# Designing a nanobody against a bacterial cyclophilin-like domain-containing protein

Target sequence: MLVLHTMNLIHRPIWMLGSGLFIVSYLGFAGIAWAGSESVQAQNESTQGNIEIVLNVEGQDIVVALEDSATTRDFLSQLPLTLTFEDHNGTEKISYLPRRLSTEGAPDGYDPQVGTFAYYAPWGNLALYYKDFVYSRSLINLGSITSGLEVLSQSPTFTVTITLAD

Starting nanobody, numbered sequentially along the chain: QVQLQESGGGLVQPGGSLRLSCTASESISSLDSMGWYRQISGKERELVARIDSAFGMTDYSDSVKGRFTITRDNTKNTVYLQMNSLKRGDTAVYYCNAWGYFDSEYRDIWGQGTQVTVSS

A model of the two together, with the target as the first chain:
Amino acid sequence: MLVLHTMNLIHRPIWMLGSGLFIVSYLGFAGIAWAGSESVQAQNESTQGNIEIVLNVEGQDIVVALEDSATTRDFLSQLPLTLTFEDHNGTEKISYLPRRLSTEGAPDGYDPQVGTFAYYAPWGNLALYYKDFVYSRSLINLGSITSGLEVLSQSPTFTVTITLAD
Amino acid sequence: QVQLQESGGGLVQPGGSLRLSCTASESISSLDSMGWYRQISGKERELVARIDSAFGMTDYSDSVKGRFTITRDNTKNTVYLQMNSLKRGDTAVYYCNAWGYFDSEYRDIWGQGTQVTVSS
């Protein structure tokens, strides 16, 4: 079950610059430009969008709304993923990633709640909480389950395909 | 700046035992994970065993399960690796590793390594 990846290639997270291809068109109120090259103002606000992912478990969907952070952007760069989750402590389902995520700017811990989607940095695993748990050092919030929470309780182990939501 | 000091390596016959120690310069309760990796000559560094601080959970590579045991002693700021039933294939440099949050950043900290040689 556990993916043992002995490749600790990176002692430093690789920072990901936000896409500089597009500028926020917020305040589209005023951007009247006399310049003819308005195509330079690409209206892509991906850094402000509400990004969702889908965890498909044999045709059942768990939907997660992601926070915007260096950690979640690094996670998104690996999708799509197929992972097997196992029950842990009766409070969360966990699965190990093939590589560690960036921890740039992440706080020193998090207090998970029912529906929390998180990353445990020391061991490089995802966690999906279906019960409350205590404040955990090195736990990084990735987001929250918005639907399908009950799917987590149907089996002690399940395989999921994780993709961006359409 | 956290420093890790390994000790306990050496020469041992097959079937023998060694205990490695790794002492941290700060309290290990502030380190979120500590563990042992090894580098067998000609191979990449690989996980041997690790233990987290918060929950005491342990993780072992398949090649050492049942033979090696990781423990920690917070009062001595030390993590131990008890290595029993040693085999020639266990010959490697063993590195202590720690993971923690310092100065608003997460860091991997490595010791200098200690040689374990299993030979008759």

All structures and binding effects here are computed rather than measured, and could be mistaken.

## 1. S33V and D59Y

What do S33V and D59Y together do to affinity? They lower it sharply, the prediction says. The binder's Ser33, in CDR1, lies against target Pro122 and hydrogen-bonds to target Trp123, which its CDR2 residue Asp59 also touches. Valine has no hydroxyl, and tyrosine adds bulk. The variant has no reliable pose, and we cannot separate the two effects.

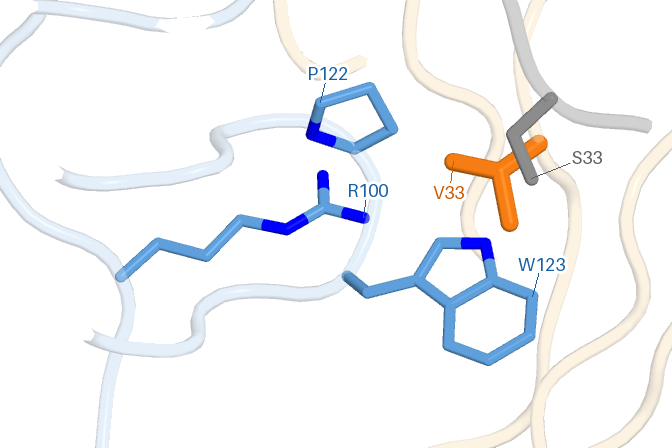
S33V beside target Pro122 and Trp123, with the old side chain gray, the new one orange and target residues blue. Throughout, dashed lines are the polar contacts of just the one model drawn; the text goes by what most predictions agree on, which may be fewer bonds.

## 2. S33A and W99L

Is S33A with W99L a gain, a loss or neutral? A large predicted loss. Alanine drops the serine hydroxyl, while leucine replaces the broad CDR3 ring resting on target Arg100, Ala121 and Pro122. Either could explain why no dependable complex emerges.

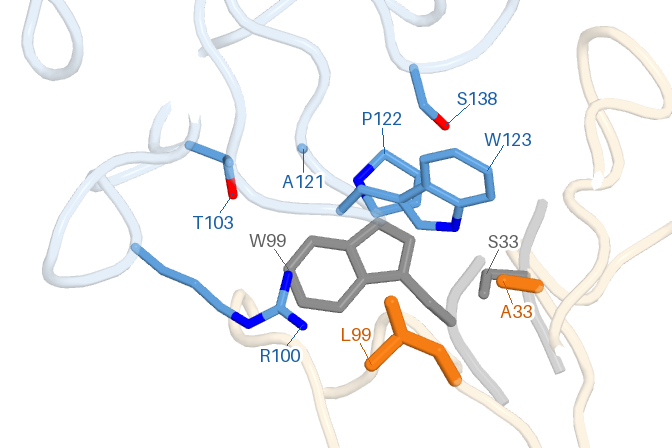
S33A and W99L with target Arg100, Ala121, Pro122 and Trp123.

## 3. D52N

Will D52N bind the target worse? No, it is predicted to bind better. Both side chains lie against target Trp123, but the pose shifts. The binder's Trp99 gains contact with target Thr103 and a hydrogen bond to Ser138, and its Tyr106 reaches target Pro107. A neutral amide may be easier to bury beside the ring than a charge. D52N enters the working design.

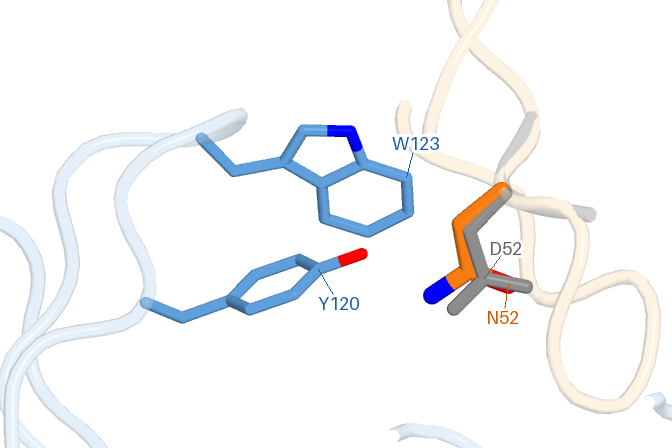
D52N near target Tyr120 and Trp123, with the old binder laid onto the new pose.

## 4. D32W

Does D32W raise, lower or preserve binding? It lowers predicted binding greatly. The binder's Asp32, in CDR1, forms a salt bridge with target Arg137 and a hydrogen bond with Ser138. Tryptophan is large and uncharged, and the model cannot place this variant with confidence.

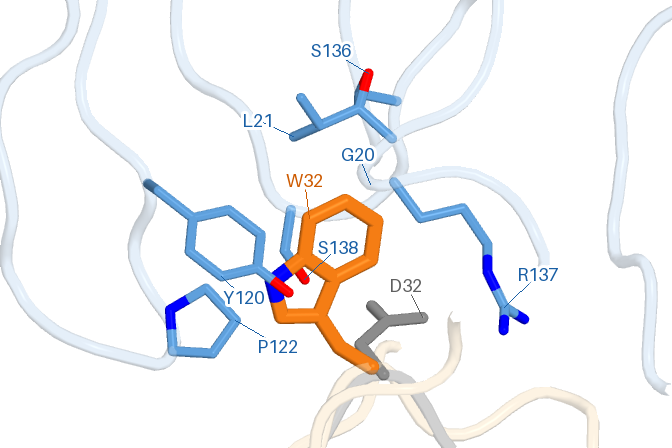
D32W near target Arg137 and Ser138, with the variant laid onto the earlier pose.

## 5. D32Y

What does D32Y do to affinity? The computed affinity falls steeply, with no trustworthy pose. Tyrosine can hydrogen-bond, but its hydroxyl sits at the end of a long ring and cannot replace the negative charge facing target Arg137.

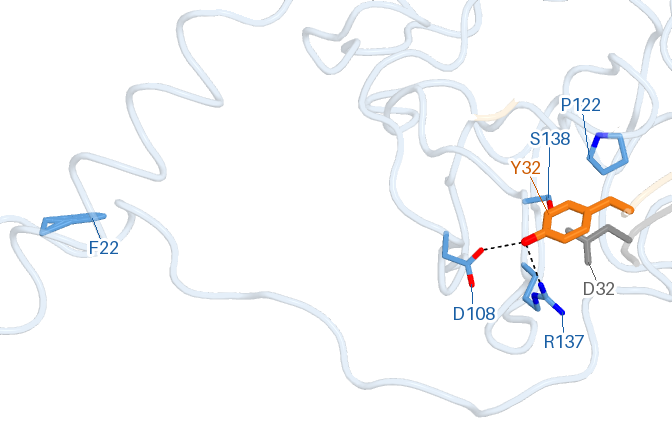
D32Y with target Pro122, Arg137 and Ser138.

## 6. D32E and S33P

How would you label D32E with S33P: gain, loss or neutral? The model calls it a heavy loss and leaves the pose uncertain. Glutamate keeps the charge for target Arg137 but reaches farther. Proline constrains the loop and removes the hydroxyl beside target Trp123. Since they arrive together, we cannot say whether glutamate alone would serve.

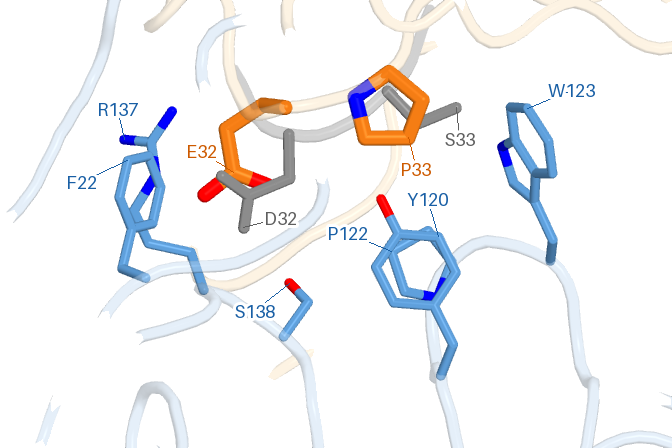
D32E and S33P near target Trp123, Arg137 and Ser138, with the variant laid onto the earlier pose.

## 7. S33L

Is S33L going to bind worse? Yes, far worse by prediction, with no convincing pose. Here the binder's Ser33 changes alone, giving up its hydrogen bond to target Trp123 for a larger, greasy side chain. The position probably needs something small and polar.

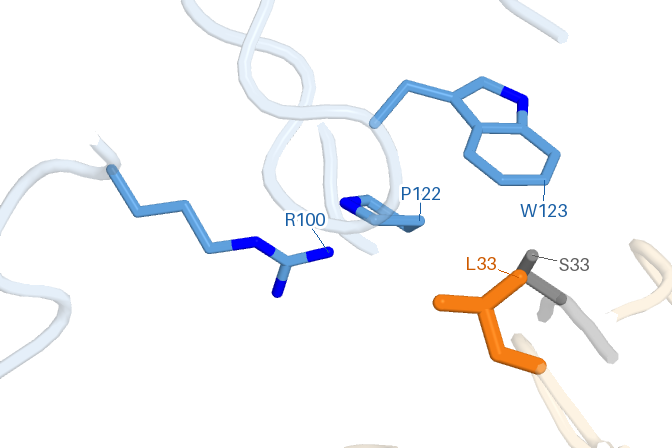
S33L with target Arg100, Pro122 and Trp123.

## 8. M57F and W99F

Do M57F and W99F raise, lower or preserve binding? Together they raise it in the model. In CDR2, Met57 only grazes target His88, Asn89 and Trp123, whereas Phe57 sits against all three. In CDR3, Phe99 keeps target Arg100, Ala121 and Pro122 but gives up Thr103 and the Ser138 hydrogen bond. The pose shifts, and neither change can claim the credit alone. Both join the working design.

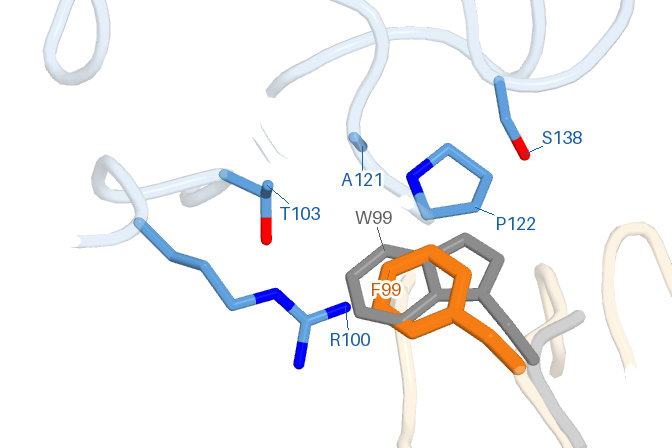
W99F with target Arg100, Thr103, Ala121, Pro122 and Ser138.

## 9. S53I and Y101R

What happens to affinity with S53I and Y101R? It is predicted to drop. The binder's Tyr101, in CDR3, rests on target Pro107 and Asp108. Arginine keeps both, adding a salt bridge to that aspartate and hydrogen bonds to the target backbone at Ala106 and Pro107. But in CDR2, Ile53 forfeits serine's hydrogen bond to target Arg137 and finds no steady partner.

As the pose shifts, the binder's Leu31 and Asp32 gain contacts, yet Asp32 loses its packing against target Ser138, and Tyr106 against target Ala106 and Asp108. A new salt bridge does not guarantee a better design, though either change could be responsible here.

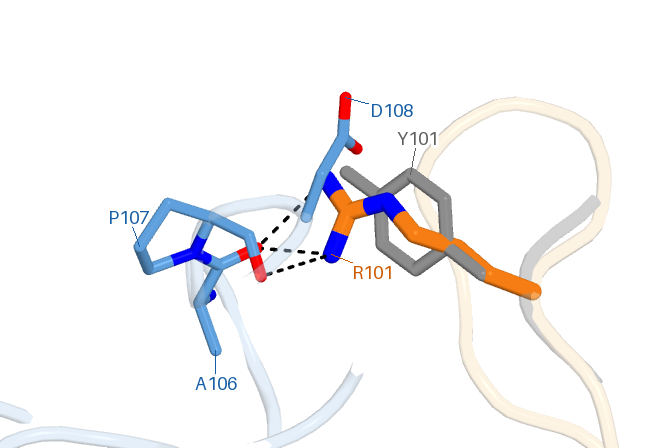
Y101R with target Ala106, Pro107 and Asp108, with the old binder laid onto the new pose.

## 10. D32H and S33D

Gain, loss or neutral for D32H with S33D? A large computed loss, without a credible pose. The negative charge moves one place along the binder, from the position facing target Arg137 to the one beside target Trp123. Either polar interaction, or both, may suffer.

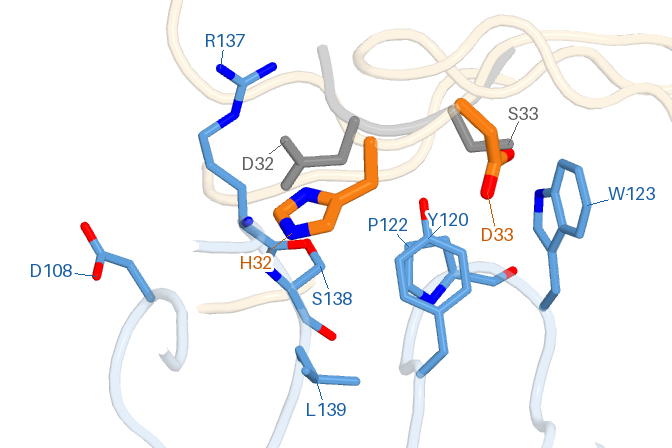
D32H and S33D near target Trp123, Arg137 and Ser138, with the variant laid onto the earlier pose.

## 11. Y106K

Should we expect Y106K to bind worse? Yes, much worse in the prediction. The binder's Tyr106, in CDR3, covers target Thr103, Ala106, Pro107, Asp108, Ser138 and Ile140, and hydrogen-bonds to the backbone of Pro107 and Asp108. A thin, flexible lysine probably cannot fill that space, and no reliable arrangement is found.

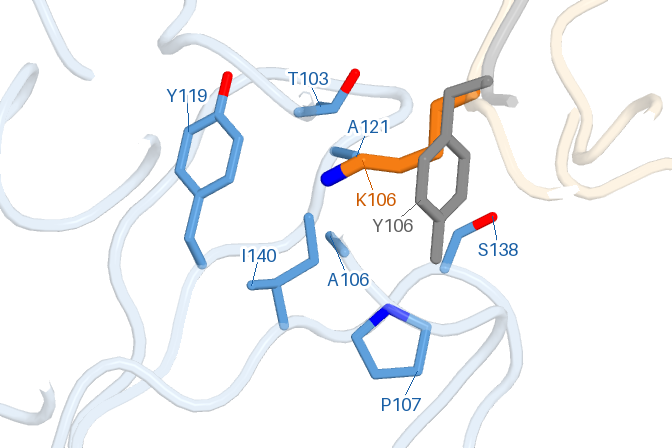
Y106K near target Thr103, Ala106, Pro107 and Ile140, with the variant laid onto the earlier pose.

## 12. D32L

Will D32L raise, lower or preserve binding? It is expected to lower it severely, and the pose is in doubt. Leucine branches like aspartate, but its side chain offers neither a charge to target Arg137 nor a hydrogen bond to Ser138. So bulk alone seems unlikely to explain the tryptophan and tyrosine results.

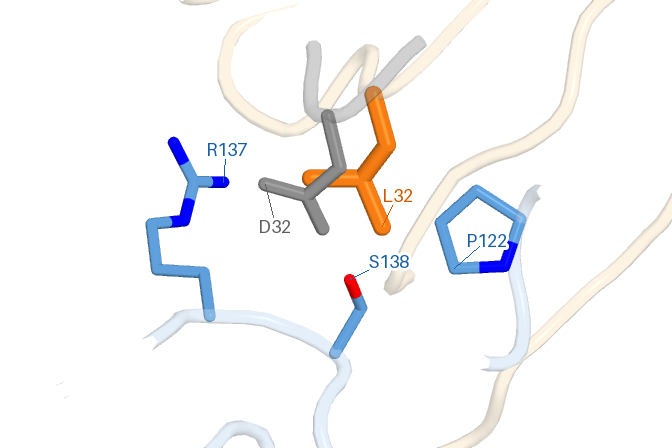
D32L with target Pro122, Arg137 and Ser138.

## 13. A54Q

What does A54Q do to affinity? It raises the predicted affinity. The binder's Ala54, in CDR2, has no lasting contact, while glutamine hydrogen-bonds to the target backbone at Tyr135 and Arg137, plausibly thanks to its longer reach. The binder's Leu31 also gains a backbone hydrogen bond to target Arg137, its Ser33 meets target Pro122 again, and its Phe55 touches target Ser136. The working design takes on A54Q.

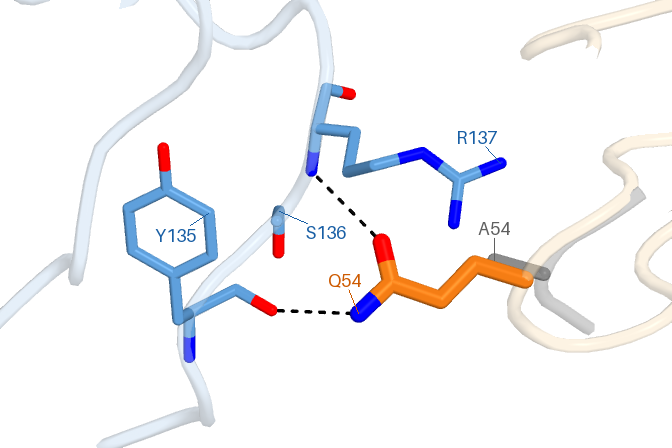
A54Q with target Tyr135, Ser136 and Arg137.

## 14. D59N

Would you call D59N a gain, a loss or neutral? Roughly neutral, as modelled. Asparagine, like aspartate, hydrogen-bonds to target Tyr96 and lies against Trp123, so shape and polarity seem to matter more here than charge. The working design keeps Asp59.

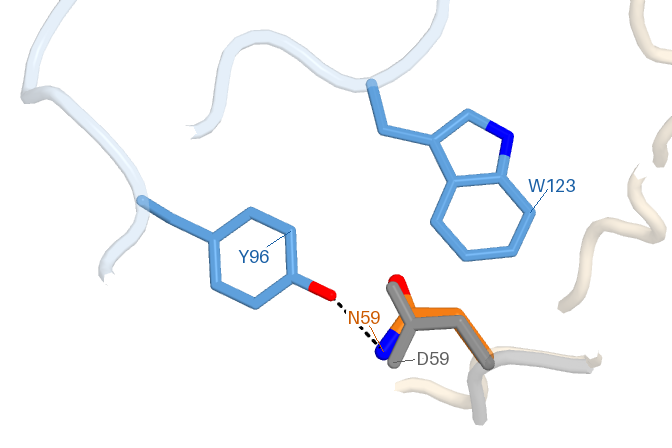
D59N with target Tyr96 and Trp123.

## 15. F57L

Does F57L bind the target worse? Yes, the model predicts so. The binder's Phe57 now rests on target His88, Asn89 and Phe133. Leucine, like the original methionine, merely brushes His88, Asn89 and Trp123. The pose shifts, and the binder's Phe55 loses target Ser136. A flat ring appears to fill this spot better, so Phe57 stays.

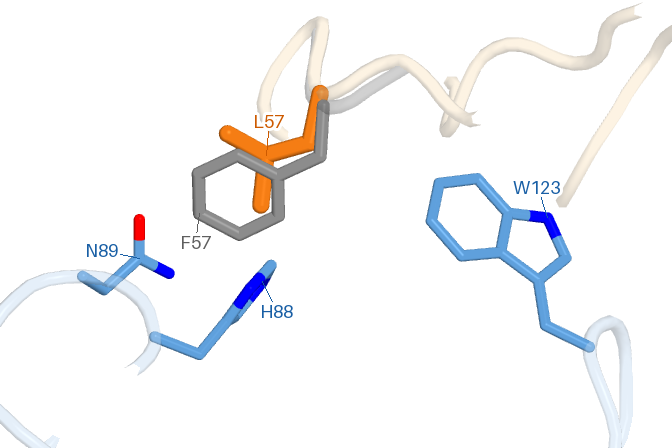
F57L with target His88, Asn89 and Trp123, with the old binder laid onto the new pose.

## What does this target want from a binder?

The best design carries D52N, A54Q, M57F and W99F. It is predicted to bind far better than the start, with a confidently modelled interface.

Its sequence: QVQLQESGGGLVQPGGSLRLSCTASESISSLDSMGWYRQISGKERELVARINSQFGFTDYSDSVKGRFTITRDNTKNTVYLQMNSLKRGDTAVYYCNAFGYFDSEYRDIWGQGTQVTVSS

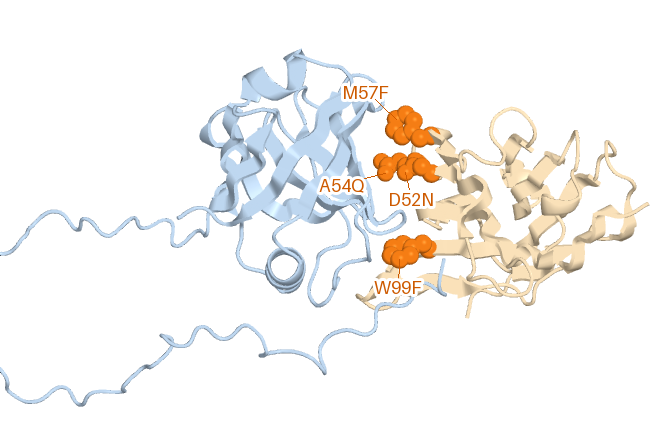
The final complex, with the target pale blue, the binder pale orange and side chains that differ from the start as orange spheres.

In CDR1, the predictions favor Asp32 for target Arg137 and Ser138, and Ser33 for target Pro122 and Trp123. Every variant altering either fares far worse.

In CDR2, they favor neutral amides at Asn52, which ends up hydrogen-bonded to target Tyr120, and at Gln54, which reaches the target backbone. Position 59 accepts aspartate or asparagine. Phe57 suits target His88, Asn89 and Phe133, while the unvaried Phe55 covers target Phe133, Val134 and Ser136.

In CDR3, the favored design sets Phe99 against target Arg100, Ala121 and Pro122, and Tyr101 and Tyr106 against the target loop around Pro107. The binder's own Asp108, never varied, forms a salt bridge with target Arg100.

The predictions argue against hydrophobic or aromatic residues at binder position 32, leucine at 33 or 57, lysine at 106, and the pairing of Ile53 with Arg101.